User: The target is a fimbrial-type adhesion domain-containing protein from Pseudomonadota.
Target sequence: MMSVSVTSTAITTLACTTPDVIVPLGSHAATEMGSMGSTTVAVNFHISMNNCPAGLGTGIGGITTVLPAIQYRIDAATTVANSAQSVVTLDSSSSATGVGVQLLDGNGAVMPLATYKTFSGYDTTNGGSYIIPFKARYYRTGNITPGSANTSMTFTMLYQ
Starting minibinder: VKNGPRNYIIFFGPADFGDKKEIYEILKKSSKKMYEHYKDKMSPEAFKELKKQLEEELEEAKQ

Predicted starting complex, target first:
């Protein structure tokens, strides 16, 4: 009998593939944001979930749903500057001050961080490929000083 | 049946705040720190796209 060693990569469940996402936010002047809580114009982006499997399988009693839902959440990779507004600070490689990045859902409402949401478009019978739309914008948190203004977040999928 | 979570990066940038005269130097000075910070945090394809976006920003800032 040959034993197989399992590594952390070997225990990863095969599921949808999701590319890492680059969201260019561009160059801005402090004059675009005249007061506390001012924002730049929102930039649309989306997260792709490619080749998601069907959620059906066999169990006791025949065909059953074994993956009834796909859930997702977005977490800050930096400090949360304003949790009610989903604003995160710039990363440590950045040099601007007085701004953070606000996460919005595809309709422009605040998208809560660190919270699982059910993806409503999942076809458990057939699987498929999907997108989740979002928006992002700068959000003034203090007096703005010039500099680079980058940050990151983590997208997490959970299959149930 | 429960499947484990999978994690992906969303990078917001390259981006800056500054006036036209400052943008080129801001982007140029920050590029090394940004590359070192992200080279091991995203897929090679995404990192290549990040570099392309920064190069486009630098070229635009020269004008």
């Amino acid at each position: 009998m040959m034993s197989v060693s399992v590594t952390s990569t070997a225990i990863t469940t095969l599921a949808c593939t999701t590319p890492d996402v680059i969201v260019p936010l561009g160059s801005h002047a402090a004059t675009e944001m005249g007061s506390m809580g001012s924002t730049t114009v929102a930039v649309n982006f989306h997260i792709s979930m490619n080749n998601c499997p069907a959620g059906l399988g066999t169990g006791i009693g025949g065909i059953t749903t074994v993956l009834p839902a796909i859930q997702y959440r977005i977490d800050a990779a930096t400090t949360v500057a304003n949790s009610a507004q989903s604003v995160v600070t710039l990363d440590s490689s950045s040099s601007a001050t007085g701004v953070g990045v606000q996460l919005l859902d595809g309709n422009g409402a605040v998208m809560p961080l660190a919270t699982y949401k059910t993806f409503s478009g999942y076809d458990t019978t057939n699987g498929g490929s999907y997108i989740i739309p979002f928006k992002a914008r700068y959000y003034r948190t203090g007096n703005i000083t010039p500099g680079s203004a980058n940050t990151s977040m983590t997208f997490t999928m959970l299959y149930q | 049946v429960k499947n484990g979570p999978r994690n992906y990066i969303i990078f917001f940038g390259p981006a800056d705040f500054g006036d036209k005269k400052e943008i080129y130097e801001i982007l140029k000075k920050s590029s090394k720190k940004m590359y070192e910070h992200y080279k091991d945090k995203m897929s090679p394809e995404a990192f290549k796209e990040l570099k392309k976006q920064l190069e486009e920003e630098l070229e635009e800032a020269k004008q």

Reply: All structures and binding effects here are computational predictions, not measurements.

User: How would P5V/Y8S/A46Y change the interaction with the target?

Reply: It is predicted to weaken it greatly, so the starting sequence remains the working design. Binder Y8 normally rests against target T18, F155 and M157, while binder P5 and A46 only graze the surface. The variant has no reliable placement, leaving the cause unclear.

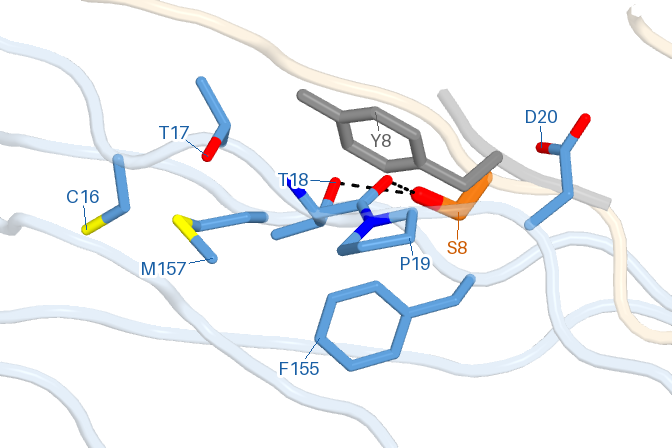
Y8S near target T18, F155 and M157, with the old side chain gray, the new orange and target residues blue. In every panel, a dashed line is a polar contact in that particular model; a bond that most other predictions lack is treated as absent in the text.

User: Does N7D/I9V improve or worsen binding?

Reply: Neither; it looks neutral in the prediction and is not kept. Binder position 7 still hydrogen-bonds to target T156 but leaves T154. The shorter valine loses target S152 yet keeps the backbone bonds to D20 and V21, which may matter more.

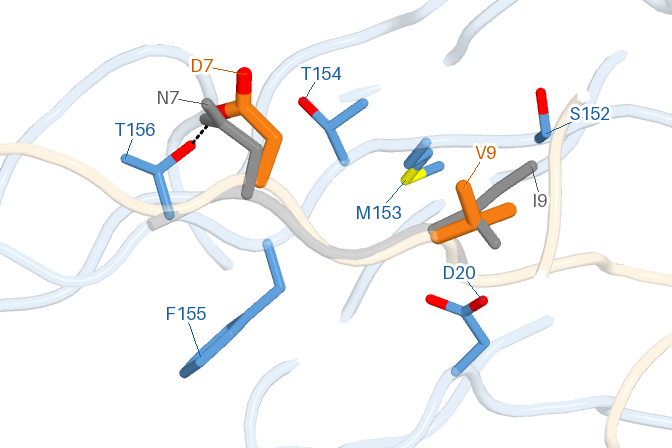
N7D/I9V near target D20, S152, T154 and T156.

User: How does Y8N/F17I affect the bound state?

Reply: It is predicted to stabilise it, and this becomes the working design. Binder N8 trades ring packing for hydrogen bonds to target T18 and D20, polar partners suited to an amide, and keeps its backbone bond to F155. Binder I17 gives up contacts including target M33 and I144, retains Y138 and reaches A30 and A96. Either change could be responsible.

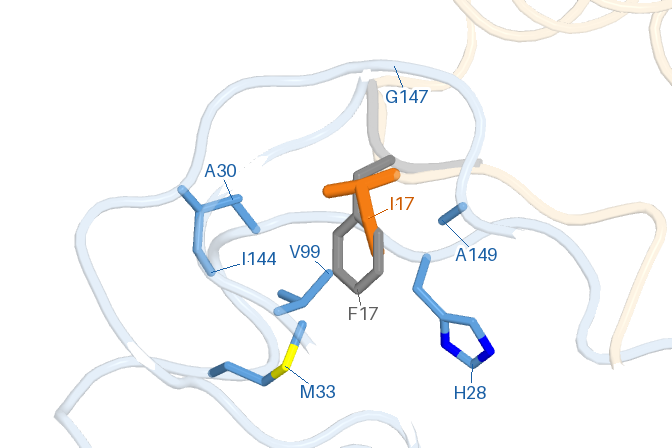
F17I near target A30, M33 and I144.

User: True or false: F12S/M42F/E57N boosts affinity.

Reply: False; predicted affinity falls sharply, with no dependable pose. Binder F12 fills a hydrophobic pocket lined by target V23, L25, F45, V101 and M153, which serine would probably leave empty. Binder M42, touching target I22, and the peripheral E57 could also contribute.

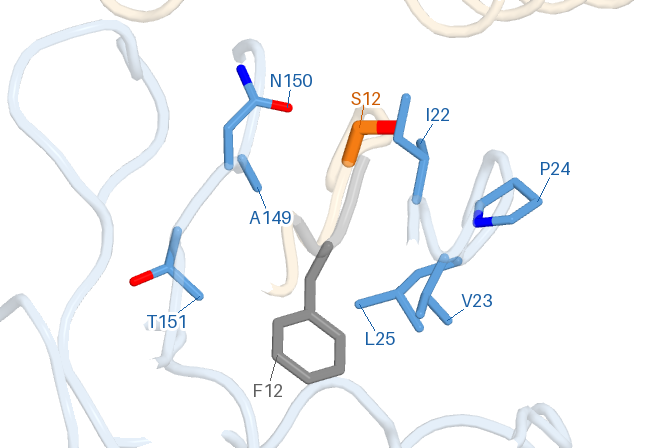
F12S near target V23, L25 and T151.

User: If A15D/I17S/M34N were the only difference, would binding stay the same?

Reply: No, it is expected to drop steeply, and no convincing complex forms. Binder A15 lies against target L25 and Y138, and binder I17 shares Y138, so polar replacements may suit this greasy patch poorly. Binder M34 makes only glancing contact.

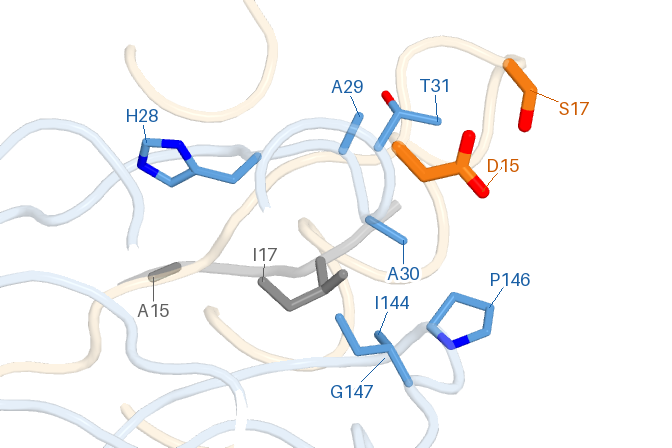
A15D/I17S laid onto the earlier design's pose, near target H28, A30 and I144.

User: How would F11L/A15Y/G18I change the interaction?

Reply: It would weaken it greatly, by prediction. Binder L11 leaves target I22 for V23, L25 and M153, previously partners of binder F12, suggesting that the strand slips out of register. Binder Y15 and I18 lose those positions' backbone bonds to target A149 and H28, respectively.

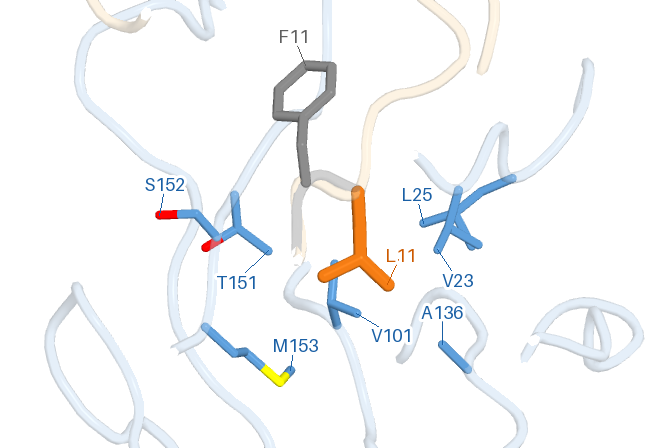
F11L near target V23, L25 and M153.

User: Does D16N/L50I improve or worsen binding?

Reply: It worsens predicted binding. Binder N16 keeps the backbone bonds to target G26 and H28 but loses the hydrogen bond and packing with S27, whose hydroxyl may prefer a carboxylate. Binder I50 gains contact with target I22 as binder M42 loses it.

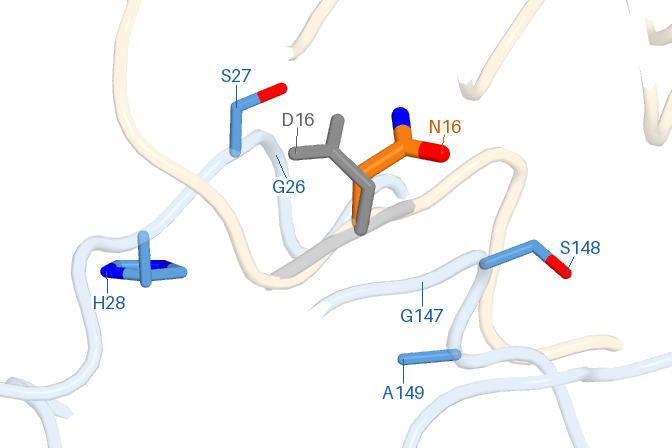
D16N near target G26, S27 and H28.

User: How does I17K/I26M affect the bound state?

Reply: The modelled complex is heavily destabilised, with no trustworthy pose. Lysine plausibly brings an unwelcome charge to target A30, A96 and Y138, although replacing binder I26, which sits against target G147 and S148, may also matter.

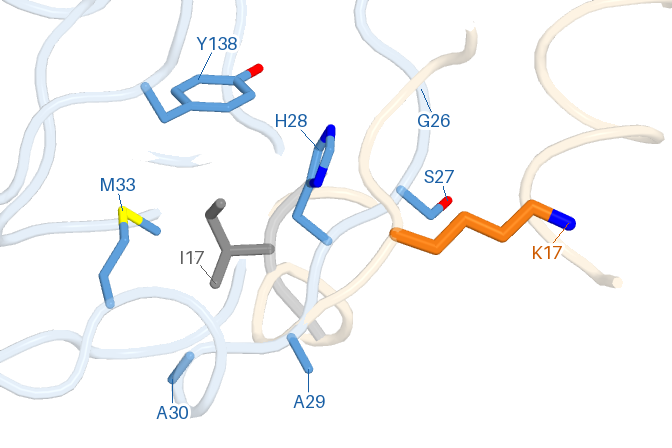
I17K laid onto the earlier design's pose, near target A30, M33 and Y138.

User: True or false: I9Y/S30Y boosts affinity.

Reply: False; computed affinity goes down. Binder Y9 keeps the old contacts and adds a hydrogen bond to target S152, while binder Y30 adds one to target S95. These gains don't explain the decline.

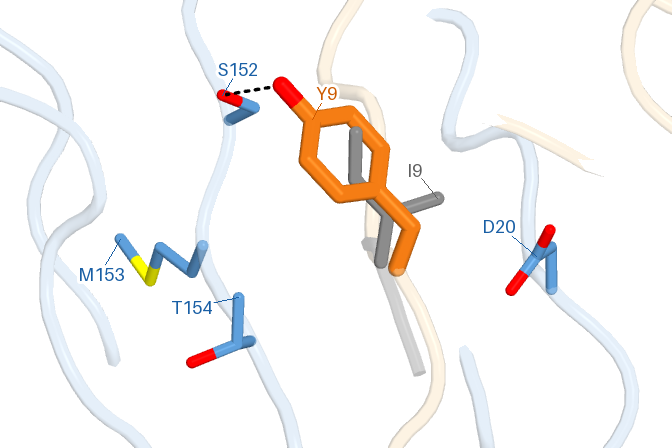
I9Y near target D20 and S152.

User: With only F11D/D16V, would binding stay the same?

Reply: No, a large decrease is predicted. Binder D11 still pairs with the backbone of target V21 and V23 but loses N150 and puts a charge beside hydrophobic I22. Binder V16 loses the backbone bond to target G26 and has no polar side chain to offer S27. Both may cost something.

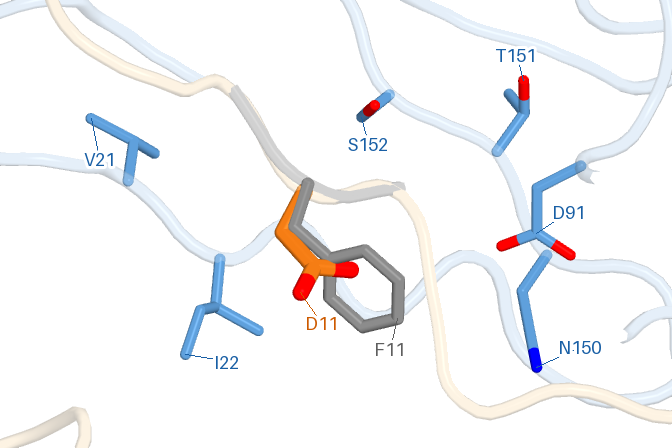
F11D near target V21, I22 and N150.

User: How would N7Y/F11R change the interaction?

Reply: It is expected to weaken it severely. Binder R11 hydrogen-bonds to target N150 but abandons I22 and the backbone bonds to V21 and V23, suggesting the strand pairing loosens. Binder Y7 only brushes target T154, where asparagine nestled.

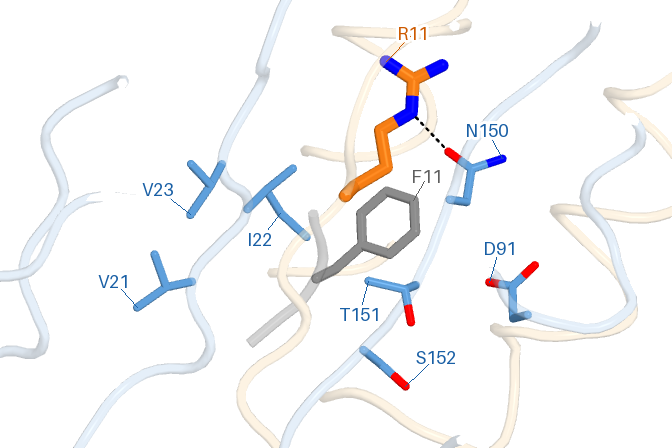
F11R near target V21, I22, V23 and N150.

User: Does R6T/F12Y/E49K improve or worsen binding?

Reply: It worsens it greatly in the prediction, and the binder shifts. Its Y12 sits outside the pocket, by target I22 and P24, perhaps because burying a hydroxyl is costly. Binder T6 loses the backbone bond to target M157, while binder K49 still touches target I22.

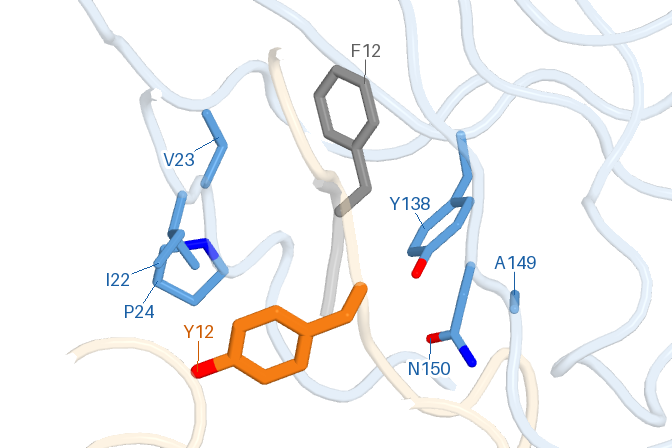
F12Y near target I22, V23 and P24, with the old binder laid onto the new pose.

User: How does A15Y/Q53E affect the bound state?

Reply: The predicted complex is strongly destabilised and rearranged. Binder Y15 moves to target M33, V99, Y138 and I144, where the original binder F17 sat. The ring may be too large for its own site and drag the strand along. Binder E53 largely loses contact with target P24.

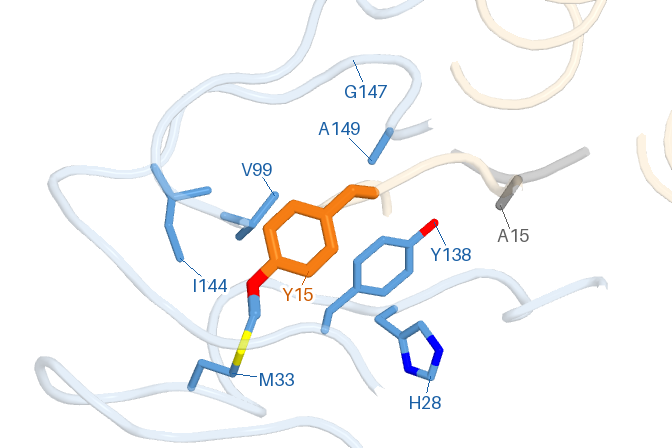
A15Y near target M33, V99 and Y138, with the old binder laid onto the new pose.

User: True or false: F12S/S30Y/E49F boosts affinity.

Reply: False; modelled affinity plummets, with no credible placement. Binder S30 and E49 had only grazed target S148 and rested on I22, respectively. F12S again removes the pocket-filling ring, making it the likeliest cause, though it is not isolated.

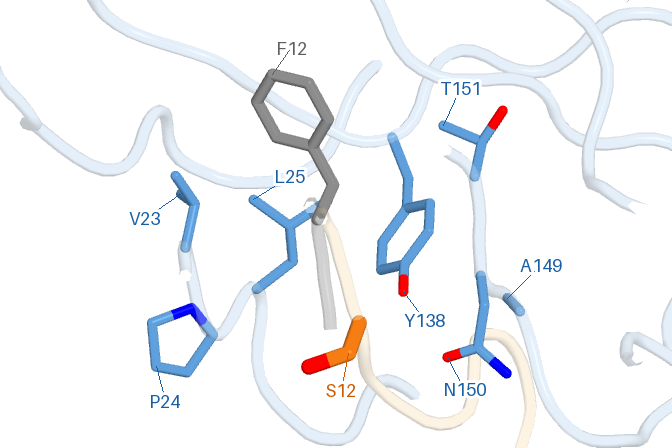
F12S near target V23, L25 and T151.

User: With only F11Y/A15G/I26N, would binding stay the same?

Reply: No, it is predicted to fall a long way. Binder Y11 preserves phenylalanine's contacts. Binder G15 keeps its backbone bonds but loses packing with target L25, G26 and Y138, and binder N26 loses target S148. The contacts don't single out a cause.

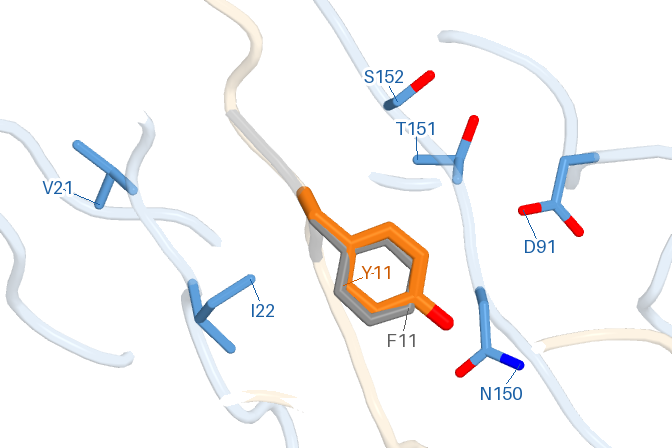
F11Y near target V21, I22 and N150.

User: How would A15G/I23H/E55K change the interaction?

Reply: It is predicted to strengthen it, and this becomes the working design. Binder G15 again sheds side-chain packing while binder P14 gains backbone bonds to target L25 and G26, perhaps because glycine lets the loop settle closer. Binder H23 adds target H28 to its S27 contact; binder K55 has no lasting partner. No change earns sole credit, but the previous round's loss now points toward F11Y or I26N.

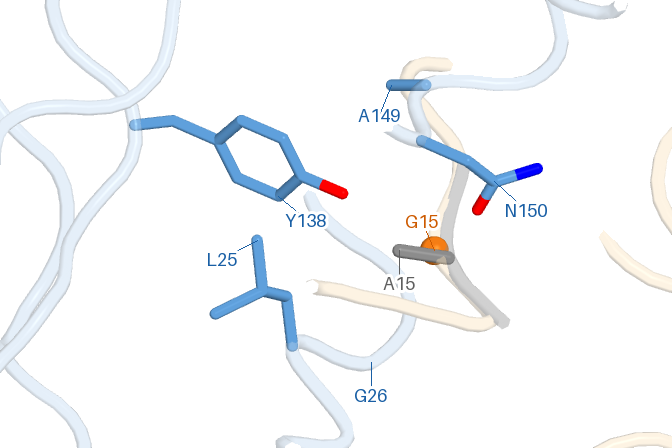
A15G near target L25, G26 and A149.

User: Does F12R/G18L/S43H improve or worsen binding?

Reply: Predicted binding is much worse, and the pose moves. Binder R12 loses its pocket packing, as expected for a charge at an oily site. Binder L18 loses the backbone bond to target H28, while binder H43 gains contact with target D20. The working design stays.

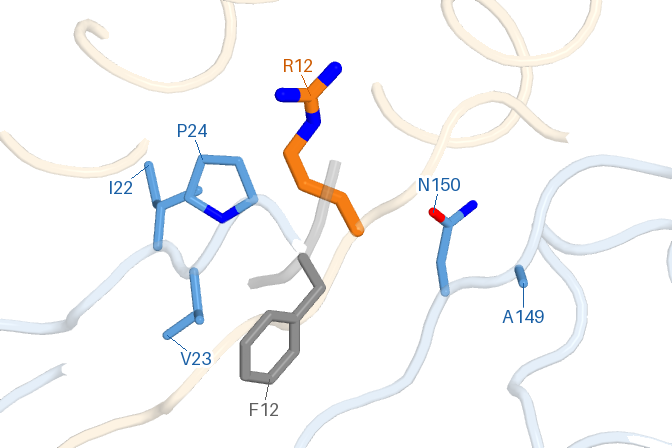
F12R near target I22, V23 and P24, with the old binder laid onto the new pose.

User: Which design is best overall, and what does this target want?

Reply: The best carries Y8N/A15G/F17I/I23H/E55K and is predicted to bind far better than the start.
Final sequence: VKNGPRNNIIFFGPGDIGDKKEHYEILKKSSKKMYEHYKDKMSPEAFKELKKQLKEELEEAKQ

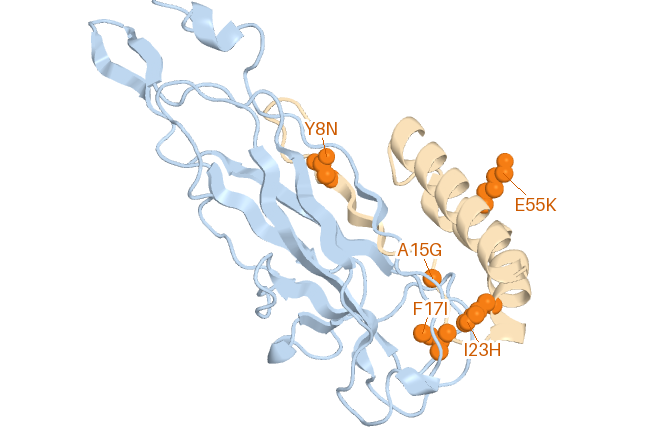
The whole final complex, target pale blue and binder pale orange, with side chains differing from the start as orange spheres.

The predictions favor a binder strand at positions 8–12 that pairs with target V21–V23 on one side and T151–F155 on the other. Binder I10 and F12 supply hydrophobic anchors around target F45, and binder F11 covers target I22. Every variant replacing either phenylalanine fares far worse, even with tyrosine, though always alongside other changes. Asparagine at binder position 8 suits target T18, and position 9 tolerates valine.

In the binder's following loop, they favor a small residue at 15, aspartate at 16 for target S27, a hydrophobe at 17 against target Y138, and glycine at 18 for backbone bonding to target H28. They argue against charged or polar residues at binder 11, 12 and 17, and against bulk at 15 and 18, where extra contacts are unlikely to repay a disturbed backbone pairing.